Student: The target is a DUF2262 domain-containing protein from Paenibacillus, possibly just one domain of it.

Target sequence: MNNVEIQDEFWGMIVKDRDIDLYTCRKLLKGEEIEVAFMPDEDDLHEVIEYAKEIFSHLEENDMAFREYAADEVLNHCREYIVEGAVITKEELANRMWIESFSVGSGKSFDLSYNDDGICGNHIIMVFVDEQGEPCGVDIAG

Starting design, a 63-residue minibinder: MTEQEYMRKLMEHVDPEDRIEMELAVEAFKLLMKRAGFTAKEAAEYLIETGDFEEVYKEVKAL

Modelled complex:
């Protein structure tokens, strides 16, 4: 059984999972390939896809703001995940982060997943962002 | 515990190498509360106990 493929002028090929309401694609962001997930909640997929373009544009302009927010949250509230012996500032952590993926789900909120150059070991730093584009939380996955 | 604290507990049980599974867990957590009336505690515990986030996502989408 084959997944459904949707061609989009901006996103390229979007693949819909055959069994679940999940859409994915890959896109270059500043020369690095990232994965994007779309999970519409009974809303038009078209609206989610268009909203994701706004998110992508914000990331192209200033993803550092999200990285600085995340680094501050990690150092203040998630320090136990930082590998033993690492002494790191907010600036150093933010500079060693890079985005690997983002996802748009219900409520026009989204989240960003960051690799951190092993500073938090094999964990992933997740940044949750509200409908106004403001970061509103950080979690460590894994 | 707050909703964010339960989300963090859920994220401790996610394989960070499987980004799609991670995102399904996040969305399923939200939808369990929105559609099935779960508290954040109930949603997190159900997802952690079940351990199959895709299956829970499909289940809650059918509500």
């Amino acid at each position: 059984m084959n997944n459904v493929e949707i061609q989009d002028e901006f996103w390229g090929m979007i693949v819909k999972d055959r069994d679940i309401d999940l859409y994915t694609c890959r896109k270059l962001l500043k020369g690095e390939e990232i994965e994007v997930a779309f999970m519409p909640d009974e809303d038009d997929l078209h609206e989610v896809i268009e909203y994701a373009k706004e998110i992508f544009s914000h990331l192209e302009e200033n993803d550092m703001a999200f990285r600085e927010y995340a680094a501050d949250e990690v150092l203040n509230h998630c320090r136990e995940y930082i590998v033993e012996g690492a002494v790191i500032t907010k600036e150093e952590l933010a500079n060693r982060m890079w985005i690997e993926s983002f996802s748009v789900g219900s409520g026009k909120s989204f989240d960003l997943s960051y690799n951190d150059d092993g500073i938090c070991g094999n964990h992933i730093i997740m940044v949750f962002v509200d409908e106004q584009g403001e970061p509103c939380g950080v979690d460590i996955a894994g | 515990m707050t909703e964010q604290e339960y989300m963090r507990k859920l994220m401790e049980h996610v394989d960070p190498e499987d980004r799609i599974e991670m995102e399904l867990a996040v969305e399923a957590f939200k939808l369990l509360m929105k559609r099935a009336g779960f508290t954040a505690k109930e949603a997190a515990e159900y997802l952690i106990e079940t351990g199959d986030f895709e299956e829970v996502y499909k289940e809650v989408k059918a509500l």

What is the site like?

Tutor: It spans several strands, their neighboring loops and a little of a helix, mixing acidic residues, serines and hydrophobic side chains. Every structure and outcome here is a computational prediction, not an assay result. Each design is compared with the parent sequence, meaning the best so far, and edits are always to the binder.

Student: True or false: Pro16Thr with Ile20Lys would cost the binder some binding.

Tutor: True, binding is predicted to fall. The loop's Pro16 rests on target His123, Ile124 and Gly142, whereas threonine contacts Ile124 and Ala141. Lys20, in helix 2, gains a salt bridge to target Asp17, but binder Arg19 switches from target Glu100 to Glu35. That rearrangement may outweigh the new charge pair.

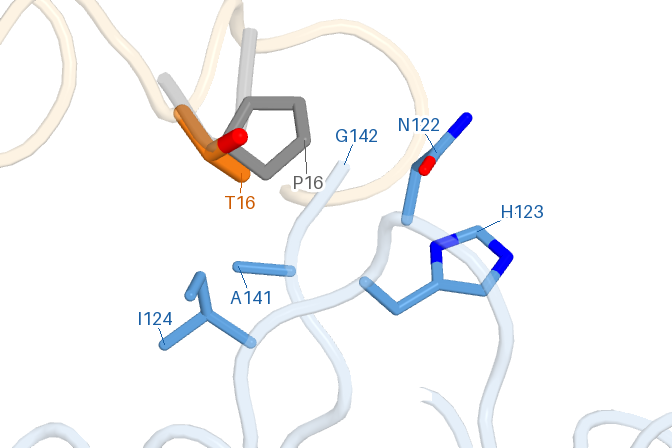
Pro16Thr near target His123, Ile124 and Ala141, with the old side chain gray, the new one orange and target residues blue. Here and below, any dashes link polar atoms that lie close in one sampled model; the text follows the consensus of the predictions, so the two can differ.

Student: Would Met11Glu with Pro16Lys hurt binding?

Tutor: Yes, it's predicted to hurt. Met11, in helix 1, lies against target Met126, Asp139 and Ala141. Glutamate loses Met126 and brings a negative charge beside Asp139, a likely penalty. Lys16 also trades target Gly142 for Asn122, so the blame may be shared.

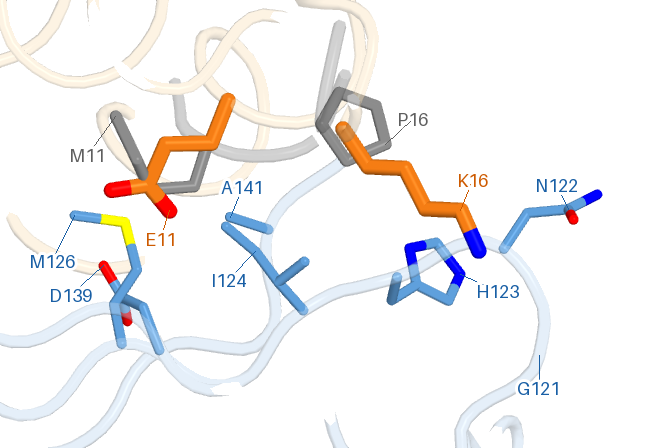
Met11Glu and Pro16Lys with target Ile124, Met126 and Asp139.

Student: Does the design with Pro16Phe, Ile20Glu and Glu27Leu retain, exceed or fall short of the parent's binding?

Tutor: It falls far short in the prediction, with no reliable pose. Leucine cannot make the hydrogen bonds from helix 2's Glu27 to target Ser106, and Glu20 adds acid where isoleucine met target Glu35. Either could matter, as could replacing the proline.

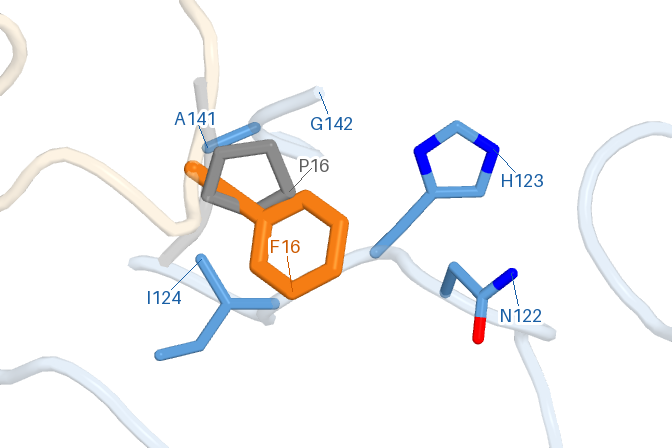
Pro16Phe beside target His123, Ile124 and Gly142.

Student: Is Arg19Val with Glu27Ser worth synthesizing for tighter binding?

Tutor: No, it is expected to bind far worse, and its placement is uncertain. Valine cannot form Arg19's salt bridge to target Glu100, and serine is probably too short to reach Ser106.

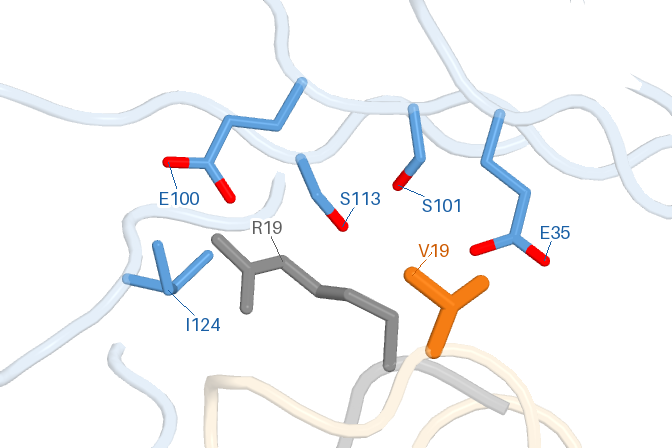
Arg19Val near target Glu100 and Ile124.

Student: Which way does Val14Asn with Arg19Val shift affinity?

Tutor: Downward, by prediction. Position 14, in the loop, loses its backbone hydrogen bond to target Gly142, and Val19 only grazes Glu100. This milder drop hints that Glu27Ser contributed to the previous collapse.

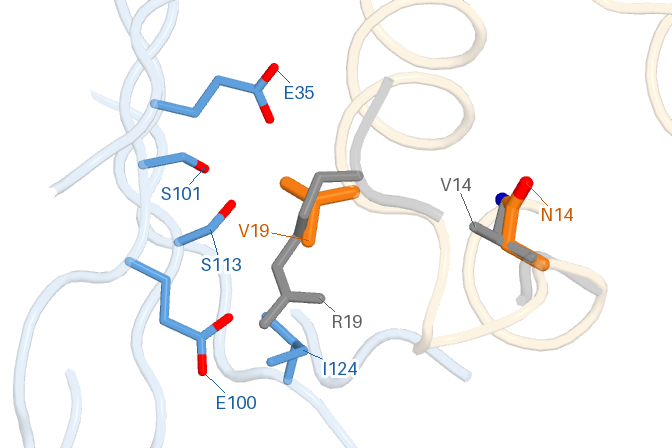
Arg19Val and Val14Asn with target Glu100, Ser101 and Ile124.

Student: For Glu23Lys with Tyr57His, what is the direction of any change?

Tutor: Downward: modelled binding deteriorates. Lys23, in helix 2, removes a like-charge pairing with target Asp111 and hydrogen-bonds to Ser101 and Ser103. But in helix 4, histidine gives up Tyr57's packing on target Ile20 and Asp21 and its hydrogen bond to the Asp21 backbone, perhaps the greater cost.

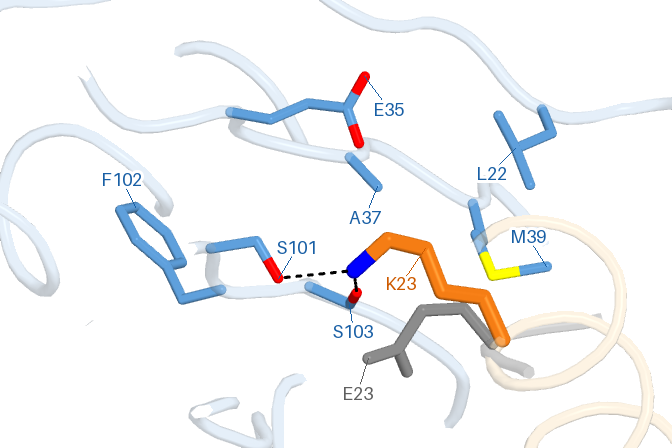
Glu23Lys beside target Ala37, Ser101 and Ser103.

Student: True or false: Met7Leu, Asp18Asn and Glu54Arg together would cost binding.

Tutor: False; the design is predicted to gain binding and becomes the parent sequence. Glu54, in helix 4, sits close to target Asp17, while arginine forms salt bridges with both Asp17 and Asp19. Turning repulsion into attraction is the likeliest explanation, though Leu7 in helix 1 also settles onto target Phe128. The loop's position 18 makes no lasting contact either way.

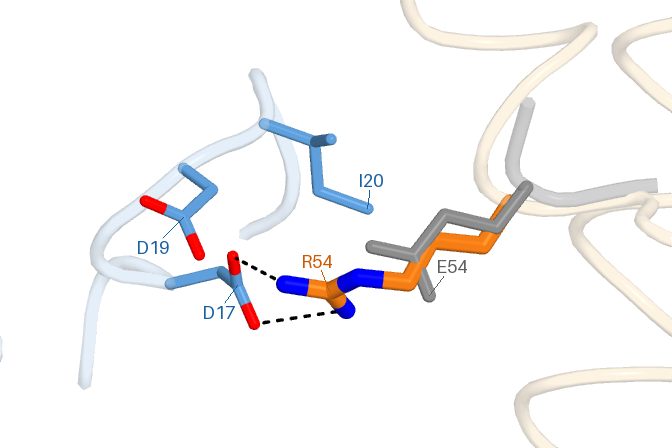
Glu54Arg with target Asp17, Asp19 and Ile20.

Student: Would Glu27Asp with Arg54Pro hurt?

Tutor: Yes, it's predicted to hurt badly. Aspartate keeps the charge but, one carbon shorter, loses target Gly105 and the hydrogen bonds to Ser106. Proline gives up both of Arg54's salt bridges and may distort the helix.

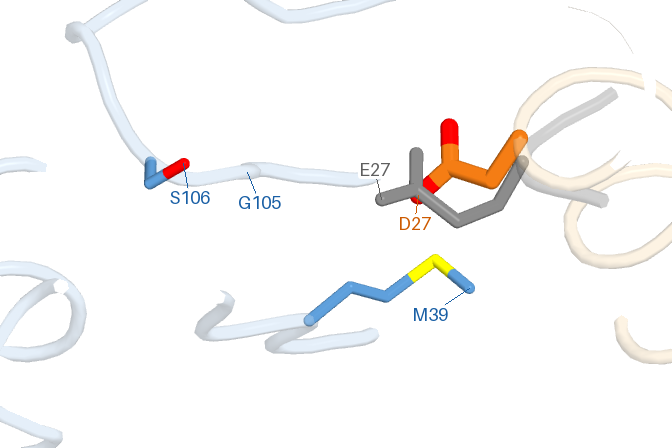
Glu27Asp near target Met39, Gly105 and Ser106.

Student: How does Glu23Ala with Arg35Tyr compare with the parent?

Tutor: It exceeds the parent's predicted binding, so both edits carry forward. Ala23 surrenders hydrogen bonds to target Ser103 and Ser113, but touches Met39 and removes the negative charge near Asp111. Later in helix 2, Tyr35 replaces a salt bridge to target Asp41 with a hydrogen bond and packing. Less repulsion and added packing may both help.

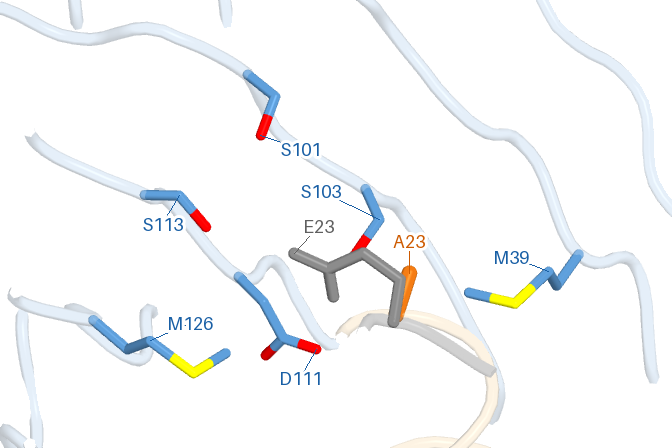
Glu23Ala with target Met39, Ser103 and Asp111.

Student: Is the design with Val14Ala, Glu27Leu and Lys30Gln worth making?

Tutor: No, it is expected to bind much worse, with no dependable pose. Val14 only brushes the target in this parent, so I suspect the other two: Glu27 hydrogen-bonds to target Ser106, and Lys30, a helical turn away, to Ser109.

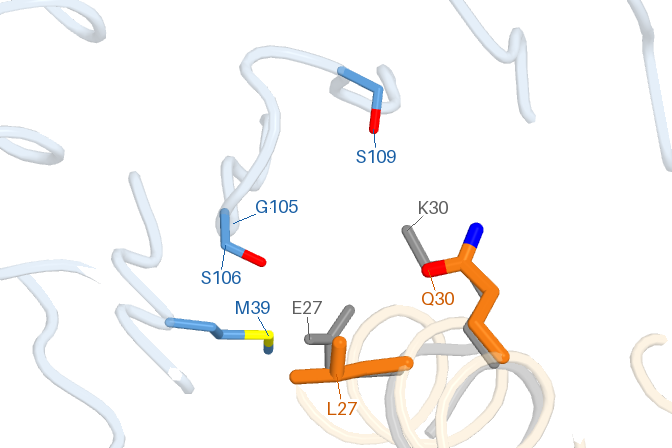
Glu27Leu and Lys30Gln near target Ser106 and Ser109.

Student: Where does Arg8Val with Arg54Met send affinity?

Tutor: Sharply downward in the model. Val8, in helix 1, still touches target Asp139, and Met54 still touches target Ile20, but the salt bridges to Asp139, Asp17 and Asp19 vanish. Packing apparently cannot substitute for them.

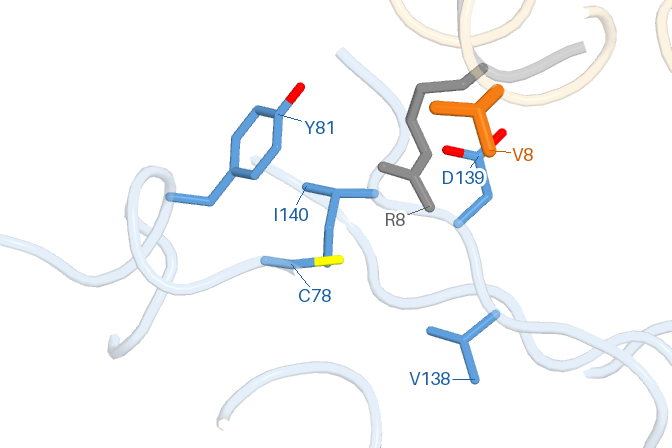
Arg8Val near target Val138 and Asp139.

Student: And in which direction does binding move with Gln4Asn and Leu7Phe?

Tutor: Upward: predicted binding improves, making this the parent sequence. Phe7 keeps leucine's contact with target Phe128 and extends to Asp139. Position 4 goes from glancing contact to nothing steady, so the larger aromatic surface is the more plausible cause. Binder Lys30 also gains a hydrogen bond to the target's Ser106 backbone.

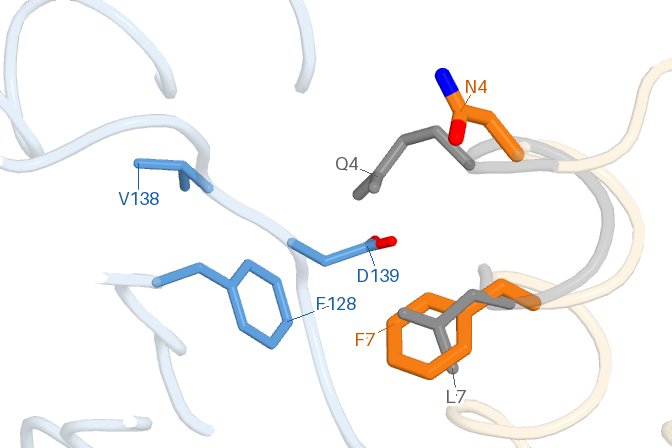
Leu7Phe and Gln4Asn with target Phe128, Val138 and Asp139.

Student: True or false: Val26Ile, Glu27Arg and Arg54Gln would cost binding.

Tutor: True, the predicted loss is large, and no convincing pose emerges. Val26 only skims target Asp111 and Met126. More suspect are the longer, oppositely charged residue facing Ser106 and the neutral glutamine, which cannot form salt bridges with Asp17 and Asp19.

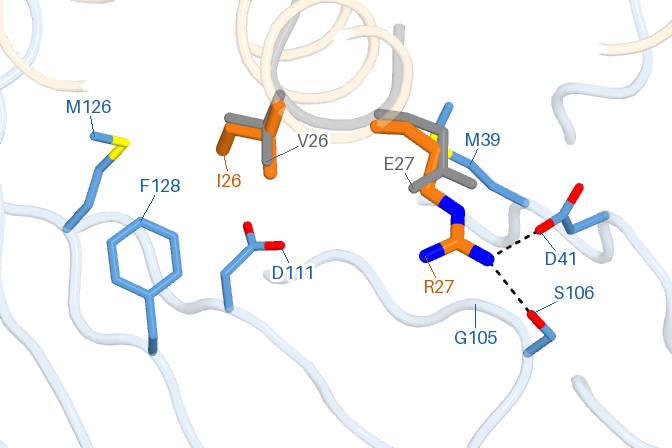
Glu27Arg and Val26Ile near target Ser106, Asp111 and Met126.

Student: Would Met22Val with Tyr57Glu hurt?

Tutor: Yes, severely, according to the prediction. In helix 2, the shorter Val22 keeps target Ile124 and Met126 but loses Ala141. Glu57 keeps only target Ile20, giving up tyrosine's contacts with Asp21 and Met39, and an extra acid probably suits this acidic loop poorly.

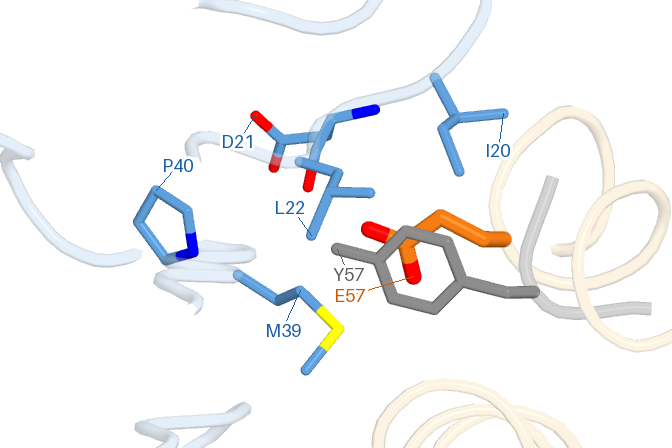
Tyr57Glu with target Ile20, Asp21 and Met39.

Student: Does Leu24Lys with Lys58Arg match, beat or trail the parent?

Tutor: It trails far behind in computed binding, without a trustworthy pose. Leu24 in helix 2 and Lys58 in helix 4 both lean on target Ile20. Lysine to arginine is conservative, so putting a charge into leucine's hydrophobic contact seems the likelier problem.

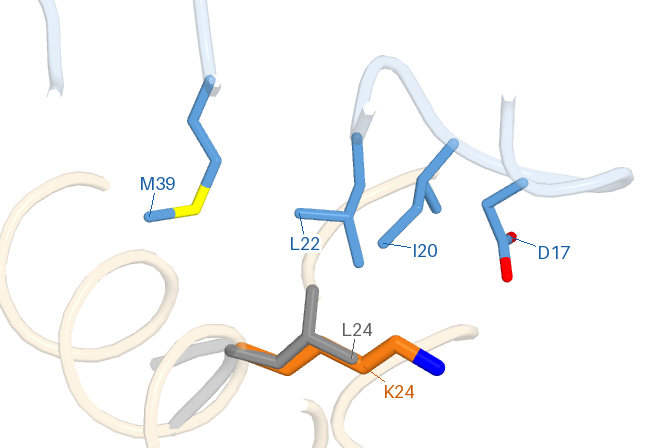
Leu24Lys near target Ile20 and Leu22.

Student: Is Phe7Tyr with Arg54Ala worth synthesizing?

Tutor: No, it is predicted to bind far worse. Tyr7 keeps phenylalanine's contacts with target Phe128 and Asp139, whereas Ala54 loses both salt bridges and scarcely reaches target Ile20. That points toward position 54, without proving the tyrosine harmless.

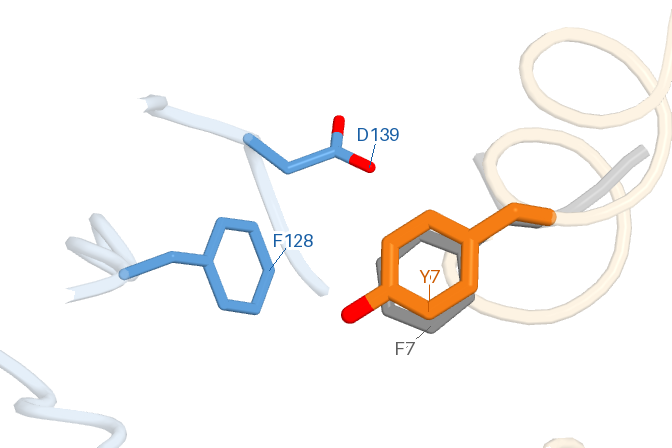
Phe7Tyr beside target Phe128 and Asp139.

Student: Which way does Ile20Thr with Arg54Met shift affinity?

Tutor: Steeply downward, by prediction. Binder position 20 makes only slight contact before and after. Met54 preserves packing on the target's own Ile20 but not the salt bridges, and binder Tyr57 loses its hydrogen bond to target Asp21. This again suggests that the charge at 54 matters.

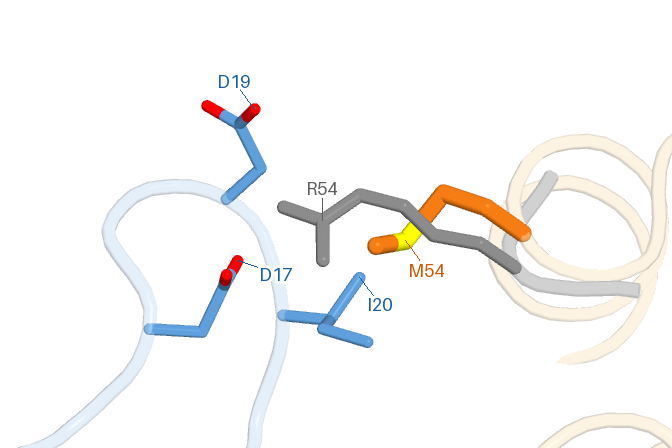
Arg54Met with target Asp17, Asp19 and Ile20.

Student: What direction does binding take with Glu27Ile and Tyr57Asn?

Tutor: Downward: modelled binding deteriorates greatly, and the pose is unresolved. Isoleucine's side chain cannot hydrogen-bond to target Ser106, and asparagine lacks the ring that covers target Ile20, Asp21 and Met39. Two anchors probably weaken at once.

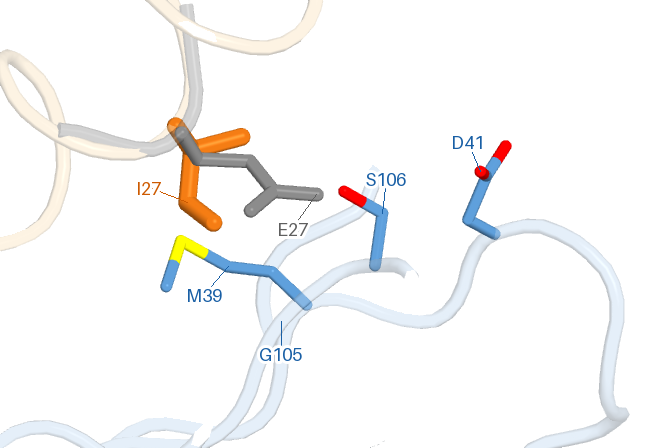
Glu27Ile, laid onto the earlier design's pose, near target Met39, Gly105 and Ser106.

Student: True or false: Glu27Tyr with Tyr57Ile would cost binding.

Tutor: True, a large loss is predicted. Tyr27 finds hydrogen bonds to target Asp21 and the Asp41 backbone but abandons Ser106, and binder Lys30 loses its bonds to Ser106 and Ser109. Ile57 retains only target Ile20. The new contacts apparently don't make up for the old.

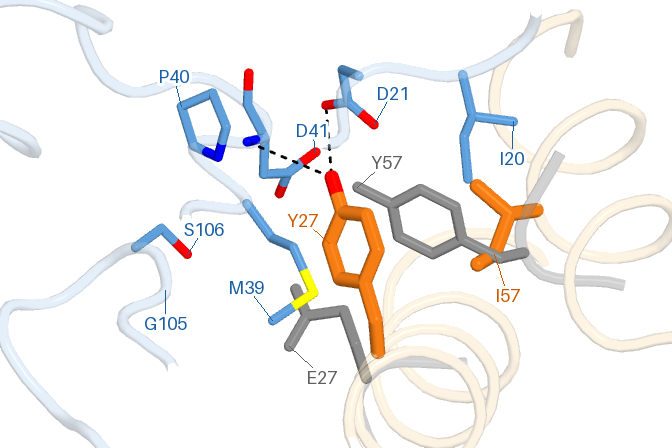
Glu27Tyr and Tyr57Ile with target Asp21, Met39, Asp41 and Ser106.

Student: Which design is best overall?

Tutor: The parent sequence carrying Gln4Asn, Met7Phe, Asp18Asn, Glu23Ala, Arg35Tyr and Glu54Arg. Its predicted binding is far better than the starting design's, and its interface is modelled with confidence.

Final sequence: MTENEYFRKLMEHVDPENRIEMALAVEAFKLLMKYAGFTAKEAAEYLIETGDFREVYKEVKAL

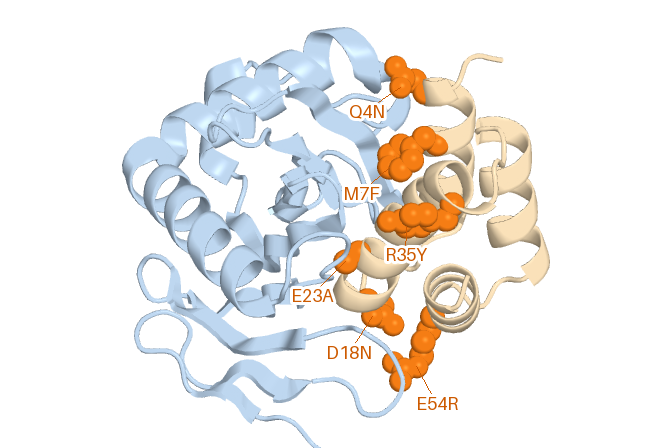
The whole final complex, target pale blue and binder pale orange, with side chains that differ from the start as orange spheres.

Student: So what does this target want from a binder?

Tutor: Edits always came in groups, so each preference is an inference. The predictions favor positive charge facing the target's acids: binder Arg54 at Asp17 and Asp19, Arg8 at Asp139, and Arg19 at Glu100. They also favor Glu27 reaching target Ser106, supported by Lys30. Every design replacing Glu27 or Arg54 is predicted to bind far worse.

For packing, they favor binder Phe7 on target Phe128, Met11 and Met22 on Met126, and Pro16 against His123 and Ile124. Binder Leu24 and Tyr57 cover target Ile20, with the tyrosine also bonding to the Asp21 backbone. A small, neutral residue at 23 and tyrosine at 35, beside target Asp41, do well together.

They argue against acids facing target Asp17, Asp111 or Asp139, against charging or shrinking the main hydrophobic contacts, and against assuming that a similar residue will do: even aspartate at 27 no longer reaches Ser106.